Side-chain swaps in a minibinder against a PTS EIIB domain

A phenylalanine sits near the start of a helix in our target, the PTS EIIB type-3 domain-containing protein from Lachnospiraceae. Charged residues follow it along the helix, and nearby loops offer a methionine, a proline and a glutamine. An 87-residue minibinder meets this surface with two helices and the loop between them. Every structure here is computed, and every outcome is inferred from those models, with nothing measured.

Target sequence: MKRIVLICMSGLSTNLLVNKMKRTAKERGIEAEICAMSELAFTRYEKPTDVLLLGPQVSFRLEEMKQKLCPAGVRVALIEPENFARMDAEAVLQQAMEA

Starting binder: GAQQLLRQARDRFREVLDFAARKPGKVRSLARSFKFIAGDYRDVVNAEASGETRRRHRELKELVDRGASSAELLAGARRLVRALEAW

In silico complex, binder last:
């Protein structure tokens, strides 16, 4: 089970993206738990996280989050902005499953 | 409603400004952050916000589009937040 969290600034577009990603994972038989939350909510999130994807709105946080979380084994990446803008759930899921 | 969305917009821009004030040496990717935050709230700003807020929103987008410096981007965002606070 891979645990994927998307960090967002509370946009409806992120919920739609997560729902599409869940559908893609189910269709491909990928065991993944996918959710979105704010960075503040993430500070209180107690479940282990394998991949943290940042929406483009929180780009200013990327390097600090990498520094804080990569030593704990969390892979942190910015969602490719073009894929976010196009709501390309397949490409974003592929990015999350890399490595 | 519209007032809640405009308060959210204010809060999202404040979040970036607060980070920049606390950690000025750590500020990266402001143009991308502001581009996408401004985009999230474009429709409600155009339809429901004051003329001053619409003008400041447009000015910030123009700063992003021309590749303005971090200092210019932060100043533009501060002006937009002040306009959003005038409610």
């Amino acid at each position: 089970m891979k645990r994927i969290v998307l960090i967002c600034m509370s946009g409806l577009s992120t919920n739609l993206l997560v729902n599409k990603m869940k559908r893609t994972a189910k269709e491909r038989g990928i065991e993944a738990e996918i959710c979105a939350m704010s960075e503040l909510a993430f500070t209180r999130y107690e479940k282990p996280t394998d991949v943290l994807l940042l929406g483009p709105q929180v780009s200013f946080r990327l390097e600090e989050m990498k520094q804080k979380l990569c030593p704990a084994g969390v892979r942190v990446a910015l969602i490719e902005p073009e894929n976010f803008a196009r709501m390309d759930a397949e490409a974003v899921l592929q990015q999350a499953m890399e490595a | 409603g519209a007032q809640q969305l405009l308060r959210q917009a204010r809060d999202r821009f404040r979040e970036v400004l607060d980070f920049a004030a606390r950690k000025p040496g750590k500020v990266r990717s402001l143009a991308r952050s502001f581009k996408f935050i401004a985009g999230d709230y474009r429709d409600v700003v155009n339809a429901e916000a004051s003329g001053e807020t619409r003008r400041r929103h447009r000015e910030l987008k123009e700063l992003v589009d021309r590749g303005a410096s971090s200092a210019e981007l932060l100043a533009g965002a501060r002006r937009l937040v002040r306009a959003l606070e005038a409610w």

Each variant makes one swap in the binder and is compared with the parent sequence, meaning the best design so far.

Q: Glu15, in the binder's first helix, rests against target Met9. What does p.Glu15Trp do?

A: It is predicted to impair binding severely. No reliable bound arrangement emerges, perhaps because the large indole has no room here.

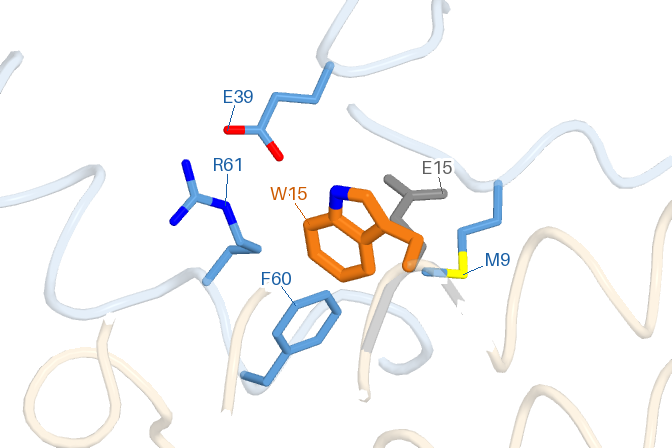
The p.Glu15Trp variant laid onto the parent's pose, with the old side chain gray, the new one orange, and target Met9, Glu39, Phe60 and Arg61 blue. Throughout, dashed lines are the polar contacts of just the one model drawn; the text goes by what most predictions agree on, which may be fewer bonds.

Q: Ser29, in the binder's second helix, touches target Ser59. How does p.Ser29Asn fare?

A: It is superior by the score and becomes the parent sequence. Asn29 keeps the contact and adds a hydrogen bond to that serine's backbone, which the longer amide probably reaches more easily.

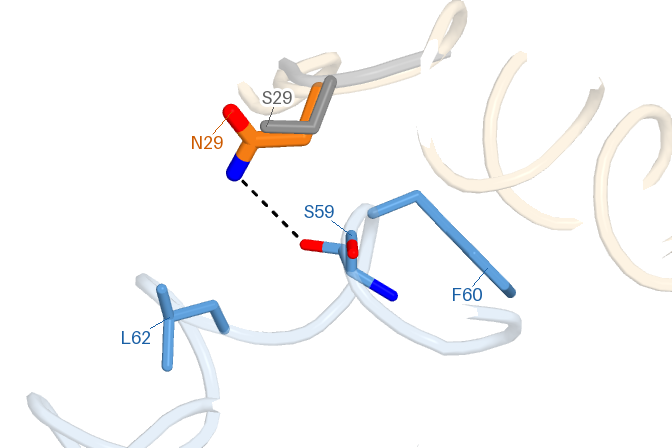
The p.Ser29Asn swap beside target Ser59, Phe60 and Leu62.

Q: In the first helix, binder Arg12 lies against target Met9 and hydrogen-bonds to its backbone. What follows from p.Arg12Asn?

A: Binding is predicted to improve, and the swap is kept. Asn12 still touches target Met9 but bonds to the backbone of target Ser10. A compact amide may suit this loop better than a long, flexible cation.

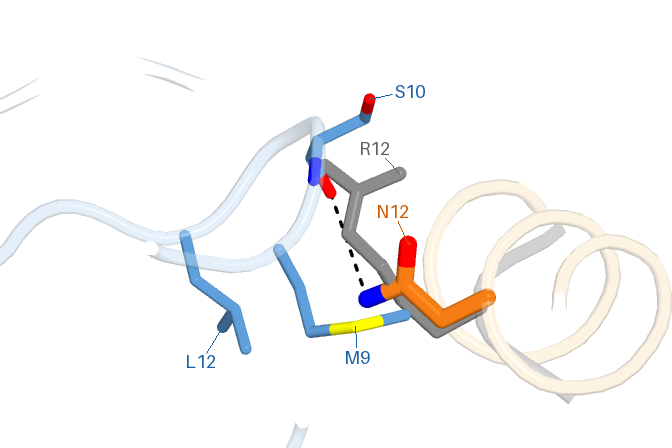
The p.Arg12Asn swap with target Met9, Ser10 and Leu12.

Q: Binder Tyr41, in the second helix, leans on target Leu12. What about p.Tyr41Val?

A: This variant is inferior by the score. Valine makes no lasting target contact, probably for lack of reach, and a salt bridge between binder Glu15 and target Arg61 also disappears.

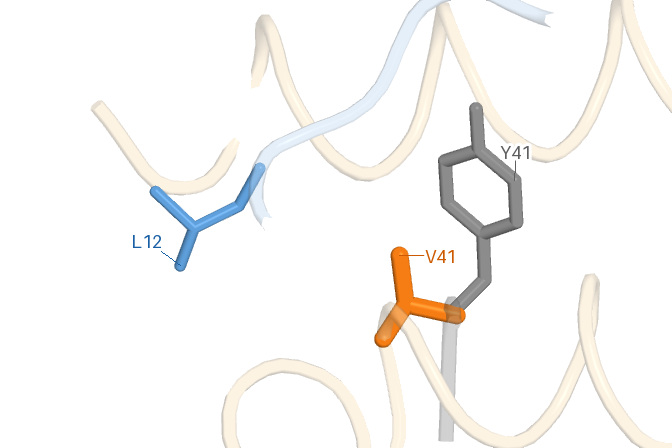
The p.Tyr41Val swap near target Leu12.

Q: Binder Asn12 meets target Met9 and the backbone of target Ser10. What happens with p.Asn12Tyr?

A: The variant is far inferior by the score, and its placement on the target is uncertain. A rigid ring plausibly crowds the loop that the amide fits against.

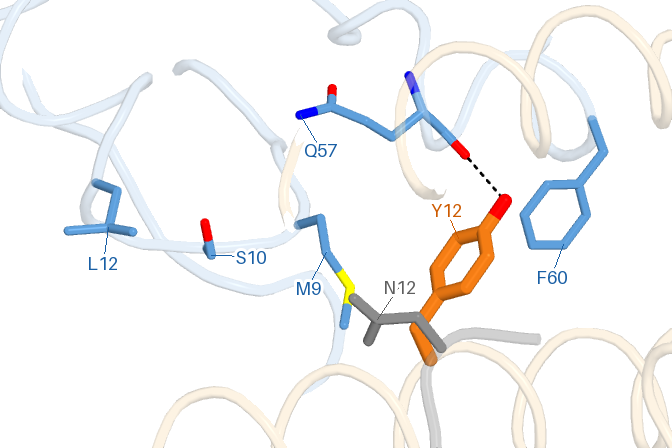
The p.Asn12Tyr swap among target Met9, Ser10, Leu12, Gln57 and Phe60.

Q: Lys26, in the binder's connecting loop, hydrogen-bonds to target Gln67. Where does p.Lys26Thr rank?

A: It is about level by the score, so lysine stays. Threonine has no steady partner on the target, which suggests that the hydrogen bond contributes little.

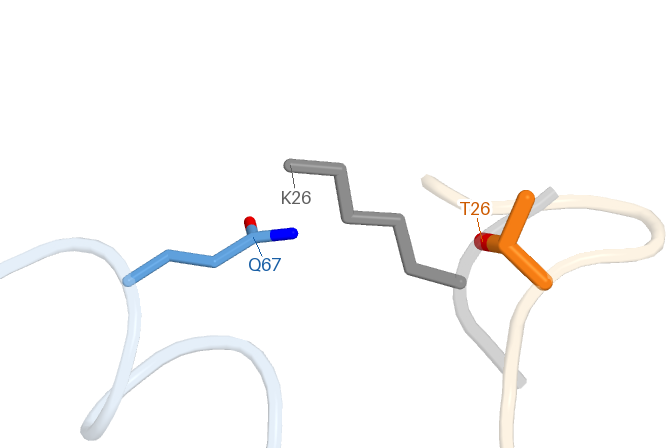
The p.Lys26Thr swap near target Gln67.

Q: Binder Glu15 now touches target Met9 and Phe60 and pairs with target Arg61. What is the effect of p.Glu15Ser?

A: It is predicted to impair binding. Serine only grazes the two hydrophobic residues and cannot form the salt bridge. Glutamate seems to supply reach and charge without tryptophan's bulk.

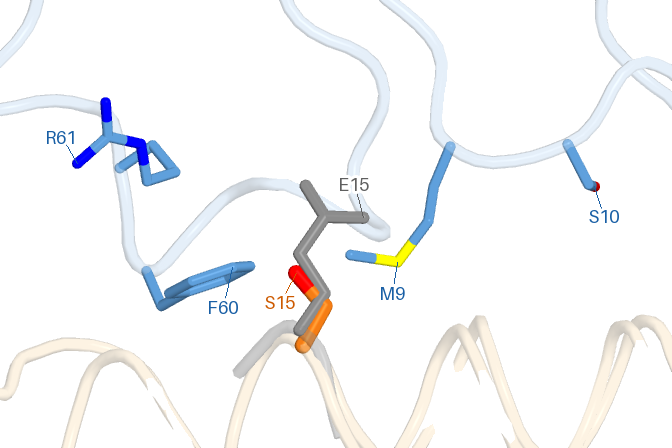
The p.Glu15Ser swap with target Met9, Ser10, Phe60 and Arg61.

Q: Return to binder Asn12, beside target Met9 and Ser10. How does p.Asn12Trp compare?

A: By the score it is greatly inferior. Tryptophan contacts target Cys8, Met9, Gln57 and Val58 but gives up the backbone hydrogen bond. Both aromatic swaps suggest that a polar fit matters more here than added surface.

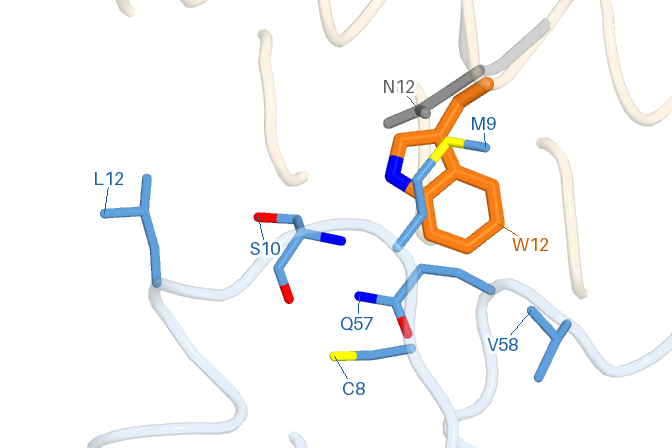
The p.Asn12Trp swap among target Cys8, Met9, Ser10, Leu12, Gln57 and Val58.

Q: Binder Tyr41 still lies on target Leu12. What does a flexible hydrophobic chain, p.Tyr41Met, do there?

A: Predicted binding is impaired. Like valine, methionine holds no steady contact, and binder Glu15 again loses its salt bridge. The broad ring may therefore matter beyond its length.

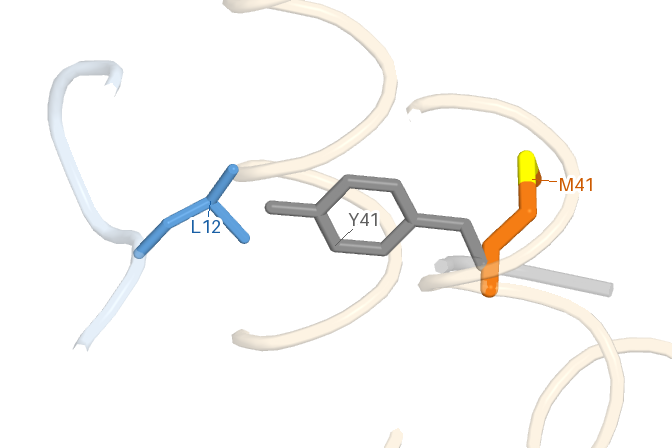
The p.Tyr41Met swap beside target Leu12.

Q: Gly25, in the binder's loop, has no regular contact with the target. What comes of p.Gly25Val?

A: It is predicted to improve binding and joins the parent sequence. Val25 touches target Phe60, binder Lys26 gains a salt bridge to target Glu63, and binder Phe19 meets target Arg61, although binder Asn29 loses its hydrogen bond. Replacing flexible glycine with a side chain that fits may settle the loop, so valine's own contact need not be the cause.

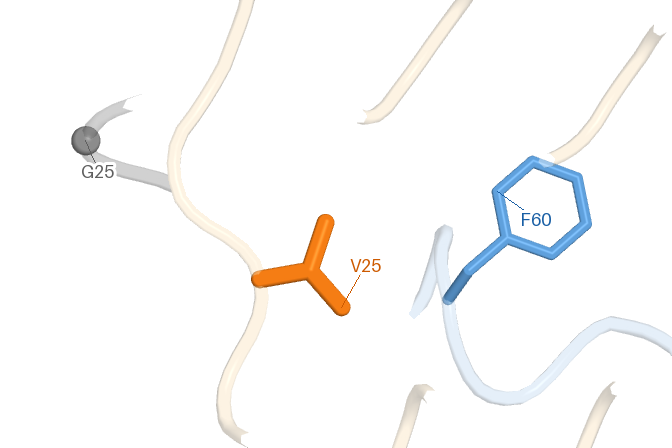
The p.Gly25Val swap near target Phe60, with the old binder laid onto the new pose.

Q: Binder Ser33, in the second helix, hydrogen-bonds to the backbone of target Gln57, Ser59 and Phe60, and nestles against that phenylalanine. What does p.Ser33Gln bring?

A: A large impairment of predicted binding, with no dependable model of the complex. Glutamine can form hydrogen bonds too, but is probably too long for so close an approach.

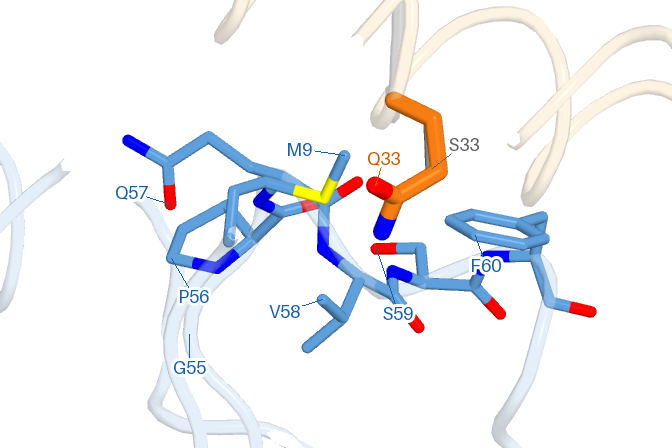
The p.Ser33Gln variant laid onto the parent's pose, with target Met9 and Gly55 through Phe60.

Q: Next door, binder Arg32 lies across target Pro56, Ser59 and Leu78, hydrogen-bonding to the serine. How does p.Arg32Tyr do?

A: Predicted binding is essentially unchanged, and arginine remains. Tyrosine rests on target Leu78 and Pro81, perhaps trading the polar bond for comparable nonpolar contact.

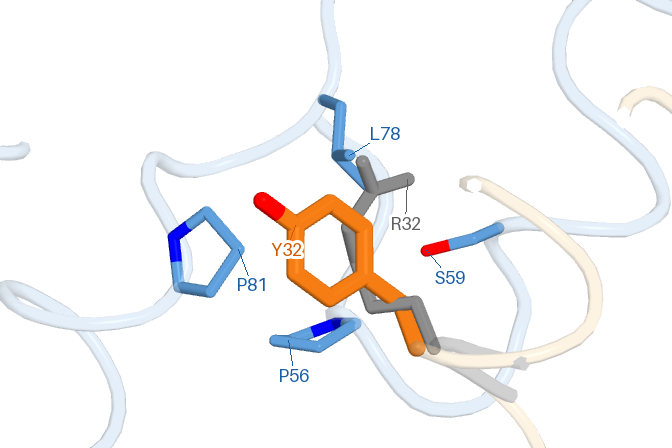
The p.Arg32Tyr swap with target Pro56, Ser59, Leu78 and Pro81.

Q: Binder Phe36, a helical turn farther on, covers target Pro56, Gln57, Pro81 and Phe84. What about p.Phe36Leu?

A: Leucine is inferior by the score. It retains target Pro56 and Gln57 but misses the rest, and binder Tyr41 leaves target Leu12. The ring is probably needed to span this largely hydrophobic patch.

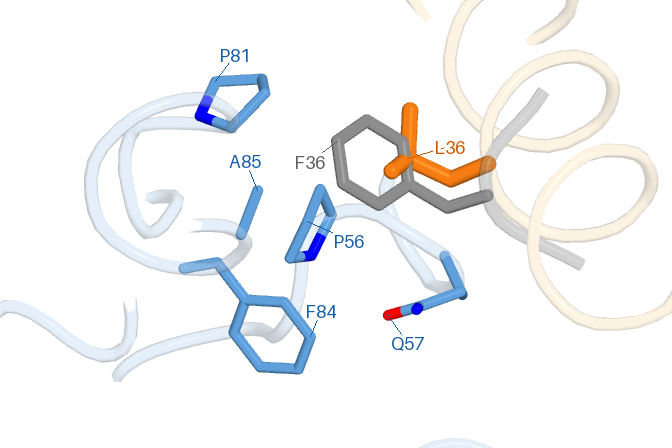
The p.Phe36Leu swap among target Pro56, Gln57, Pro81, Phe84 and Ala85.

Q: Take binder Arg32 again, on target Pro56, Ser59 and Leu78. What does p.Arg32Ile change?

A: Very little by the score, and the parent sequence stands. Isoleucine touches target Pro56, Ser59 and Pro81 without a hydrogen bond. This position appears to accept several shapes, charged or not.

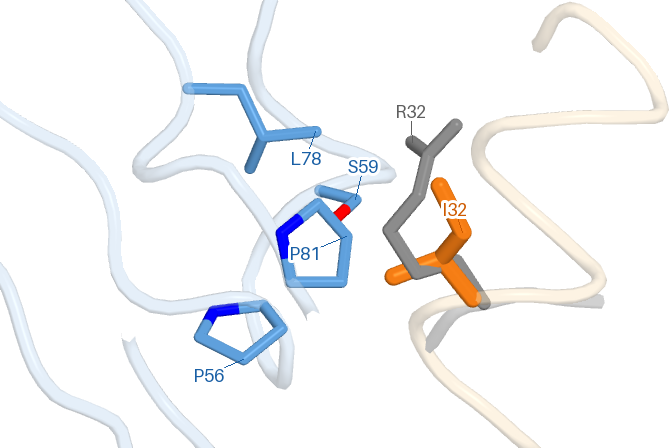
The p.Arg32Ile swap with target Pro56, Ser59, Leu78 and Pro81.

Q: Binder Ser33 bonds to the target backbone at Gln57, Ser59 and Phe60. How does p.Ser33Val fare?

A: It is predicted to impair binding sharply. Valine touches target Gln57 and Phe60, but the hydrogen bonds vanish and binder Asn29 parts from target Ser59. Taken with glutamine, this points to a need for both small size and a hydroxyl.

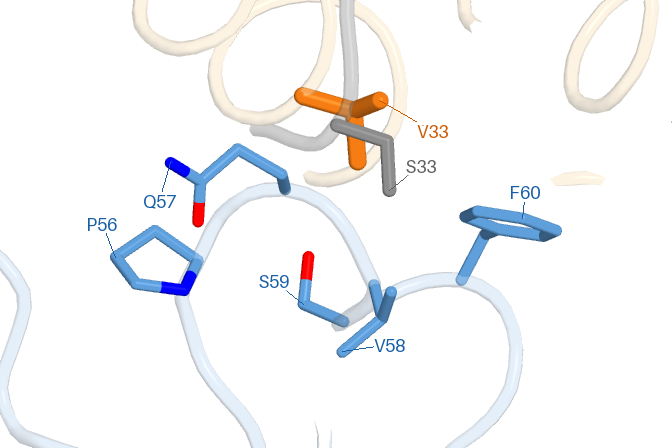
The p.Ser33Val swap beside target Pro56 through Phe60.

Q: Binder Phe19, in the first helix, sits against target Phe60, Arg61 and Glu64. What results from p.Phe19Pro?

A: The variant is far inferior by the score and finds no convincing docked position. Proline removes the aromatic ring and lacks the backbone NH that a helix uses, so both packing and fold may suffer.

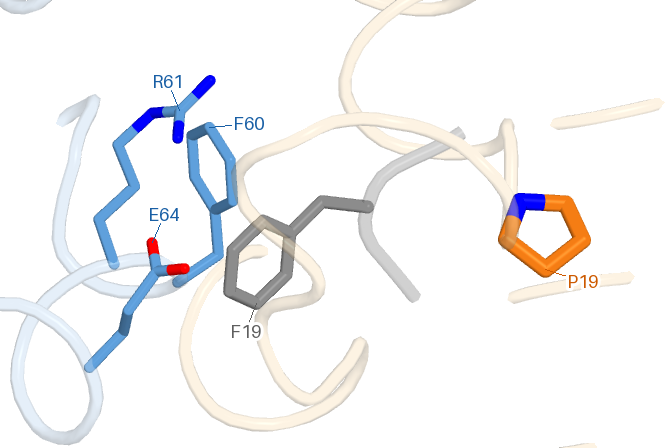
The p.Phe19Pro variant laid onto the parent's pose, with target Phe60, Arg61 and Glu64.

Q: With binder Phe19 on those same target residues, what does p.Phe19Tyr do?

A: It roughly ties by the score and is not adopted. Tyrosine preserves the contacts and adds a hydrogen bond to target Glu64. The ring likely does the work, while the new bond may merely replace bonds to water.

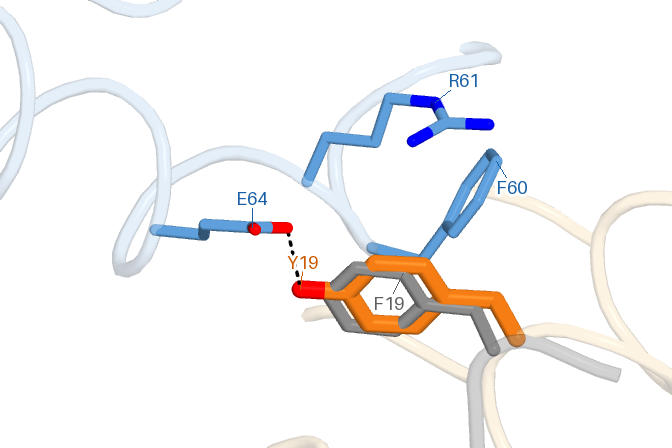
The p.Phe19Tyr swap with target Phe60, Arg61 and Glu64.

Q: Binder Val25 reaches from the loop to target Phe60. What is the effect of p.Val25Phe?

A: Predicted binding holds about steady, and valine stays. The new ring makes no persistent target contact, so touching the target from this position seems dispensable.

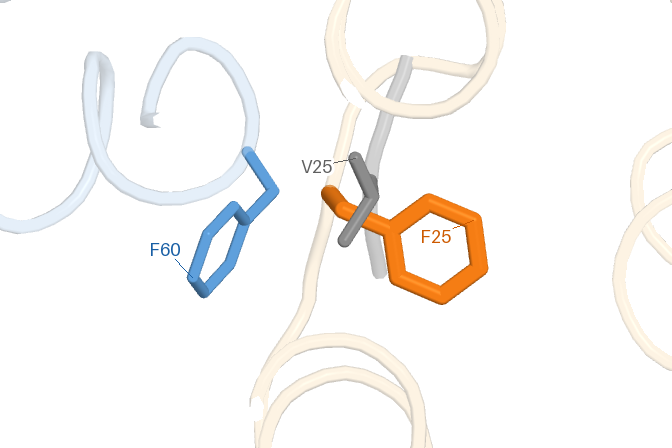
The p.Val25Phe swap near target Phe60.

Q: And if binder Val25, on target Phe60, undergoes p.Val25Trp?

A: That variant is much inferior by the score. Tryptophan also lacks a steady contact. Binder Asn29 regains its hydrogen bond, but binder Glu15 loses target Phe60 and Arg61, and binder Phe19 loses target Glu64. The larger ring may displace the first helix.

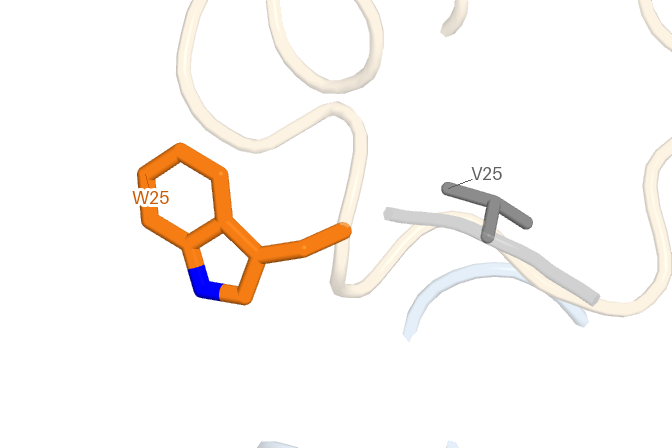
The p.Val25Trp swap, with the old binder laid onto the new pose and no target residue near enough to draw.

The best design overall carries p.Arg12Asn + p.Gly25Val + p.Ser29Asn. It is far superior to the start by the score, and its interface is predicted with confidence.

Final binder: GAQQLLRQARDNFREVLDFAARKPVKVRNLARSFKFIAGDYRDVVNAEASGETRRRHRELKELVDRGASSAELLAGARRLVRALEAW

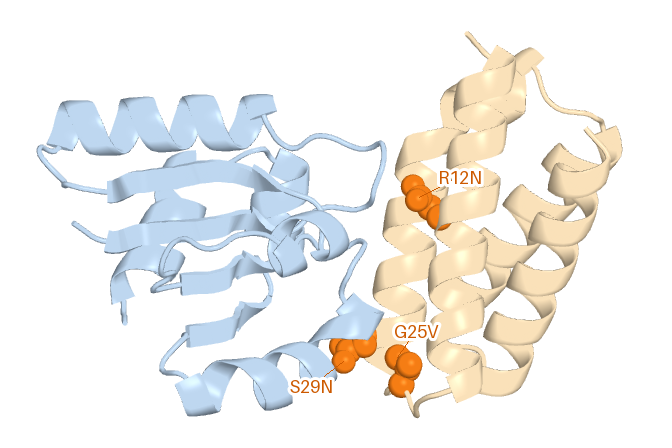
The whole final complex, with the target pale blue, the binder pale orange, and side chains that differ from the start as orange spheres.

What, then, does this target want from a binder? The predictions favor compact polar side chains where its backbone is accessible: binder Ser33 against target Gln57, Ser59 and Phe60, binder Asn12 against target Met9 and Ser10, and binder Asn29 beside target Ser59.

Around these they favor aromatic rings: phenylalanine or tyrosine at binder position 19 on target Phe60, binder Phe36 across target Pro56, Pro81 and Phe84, and binder Tyr41 on target Leu12. Glutamate is preferred at binder position 15, opposite target Arg61, and valine or phenylalanine at position 25 in the binder's loop. Binder positions 26 and 32 tolerate the swaps tried. Binder Val16, Lys23, Ile37 and Asp40 also meet the target, but their preferences are untested.

The predictions weigh most heavily against large rings at binder position 12, tryptophan at 15 or 25, proline at 19, and a longer or nonpolar replacement for the serine at 33.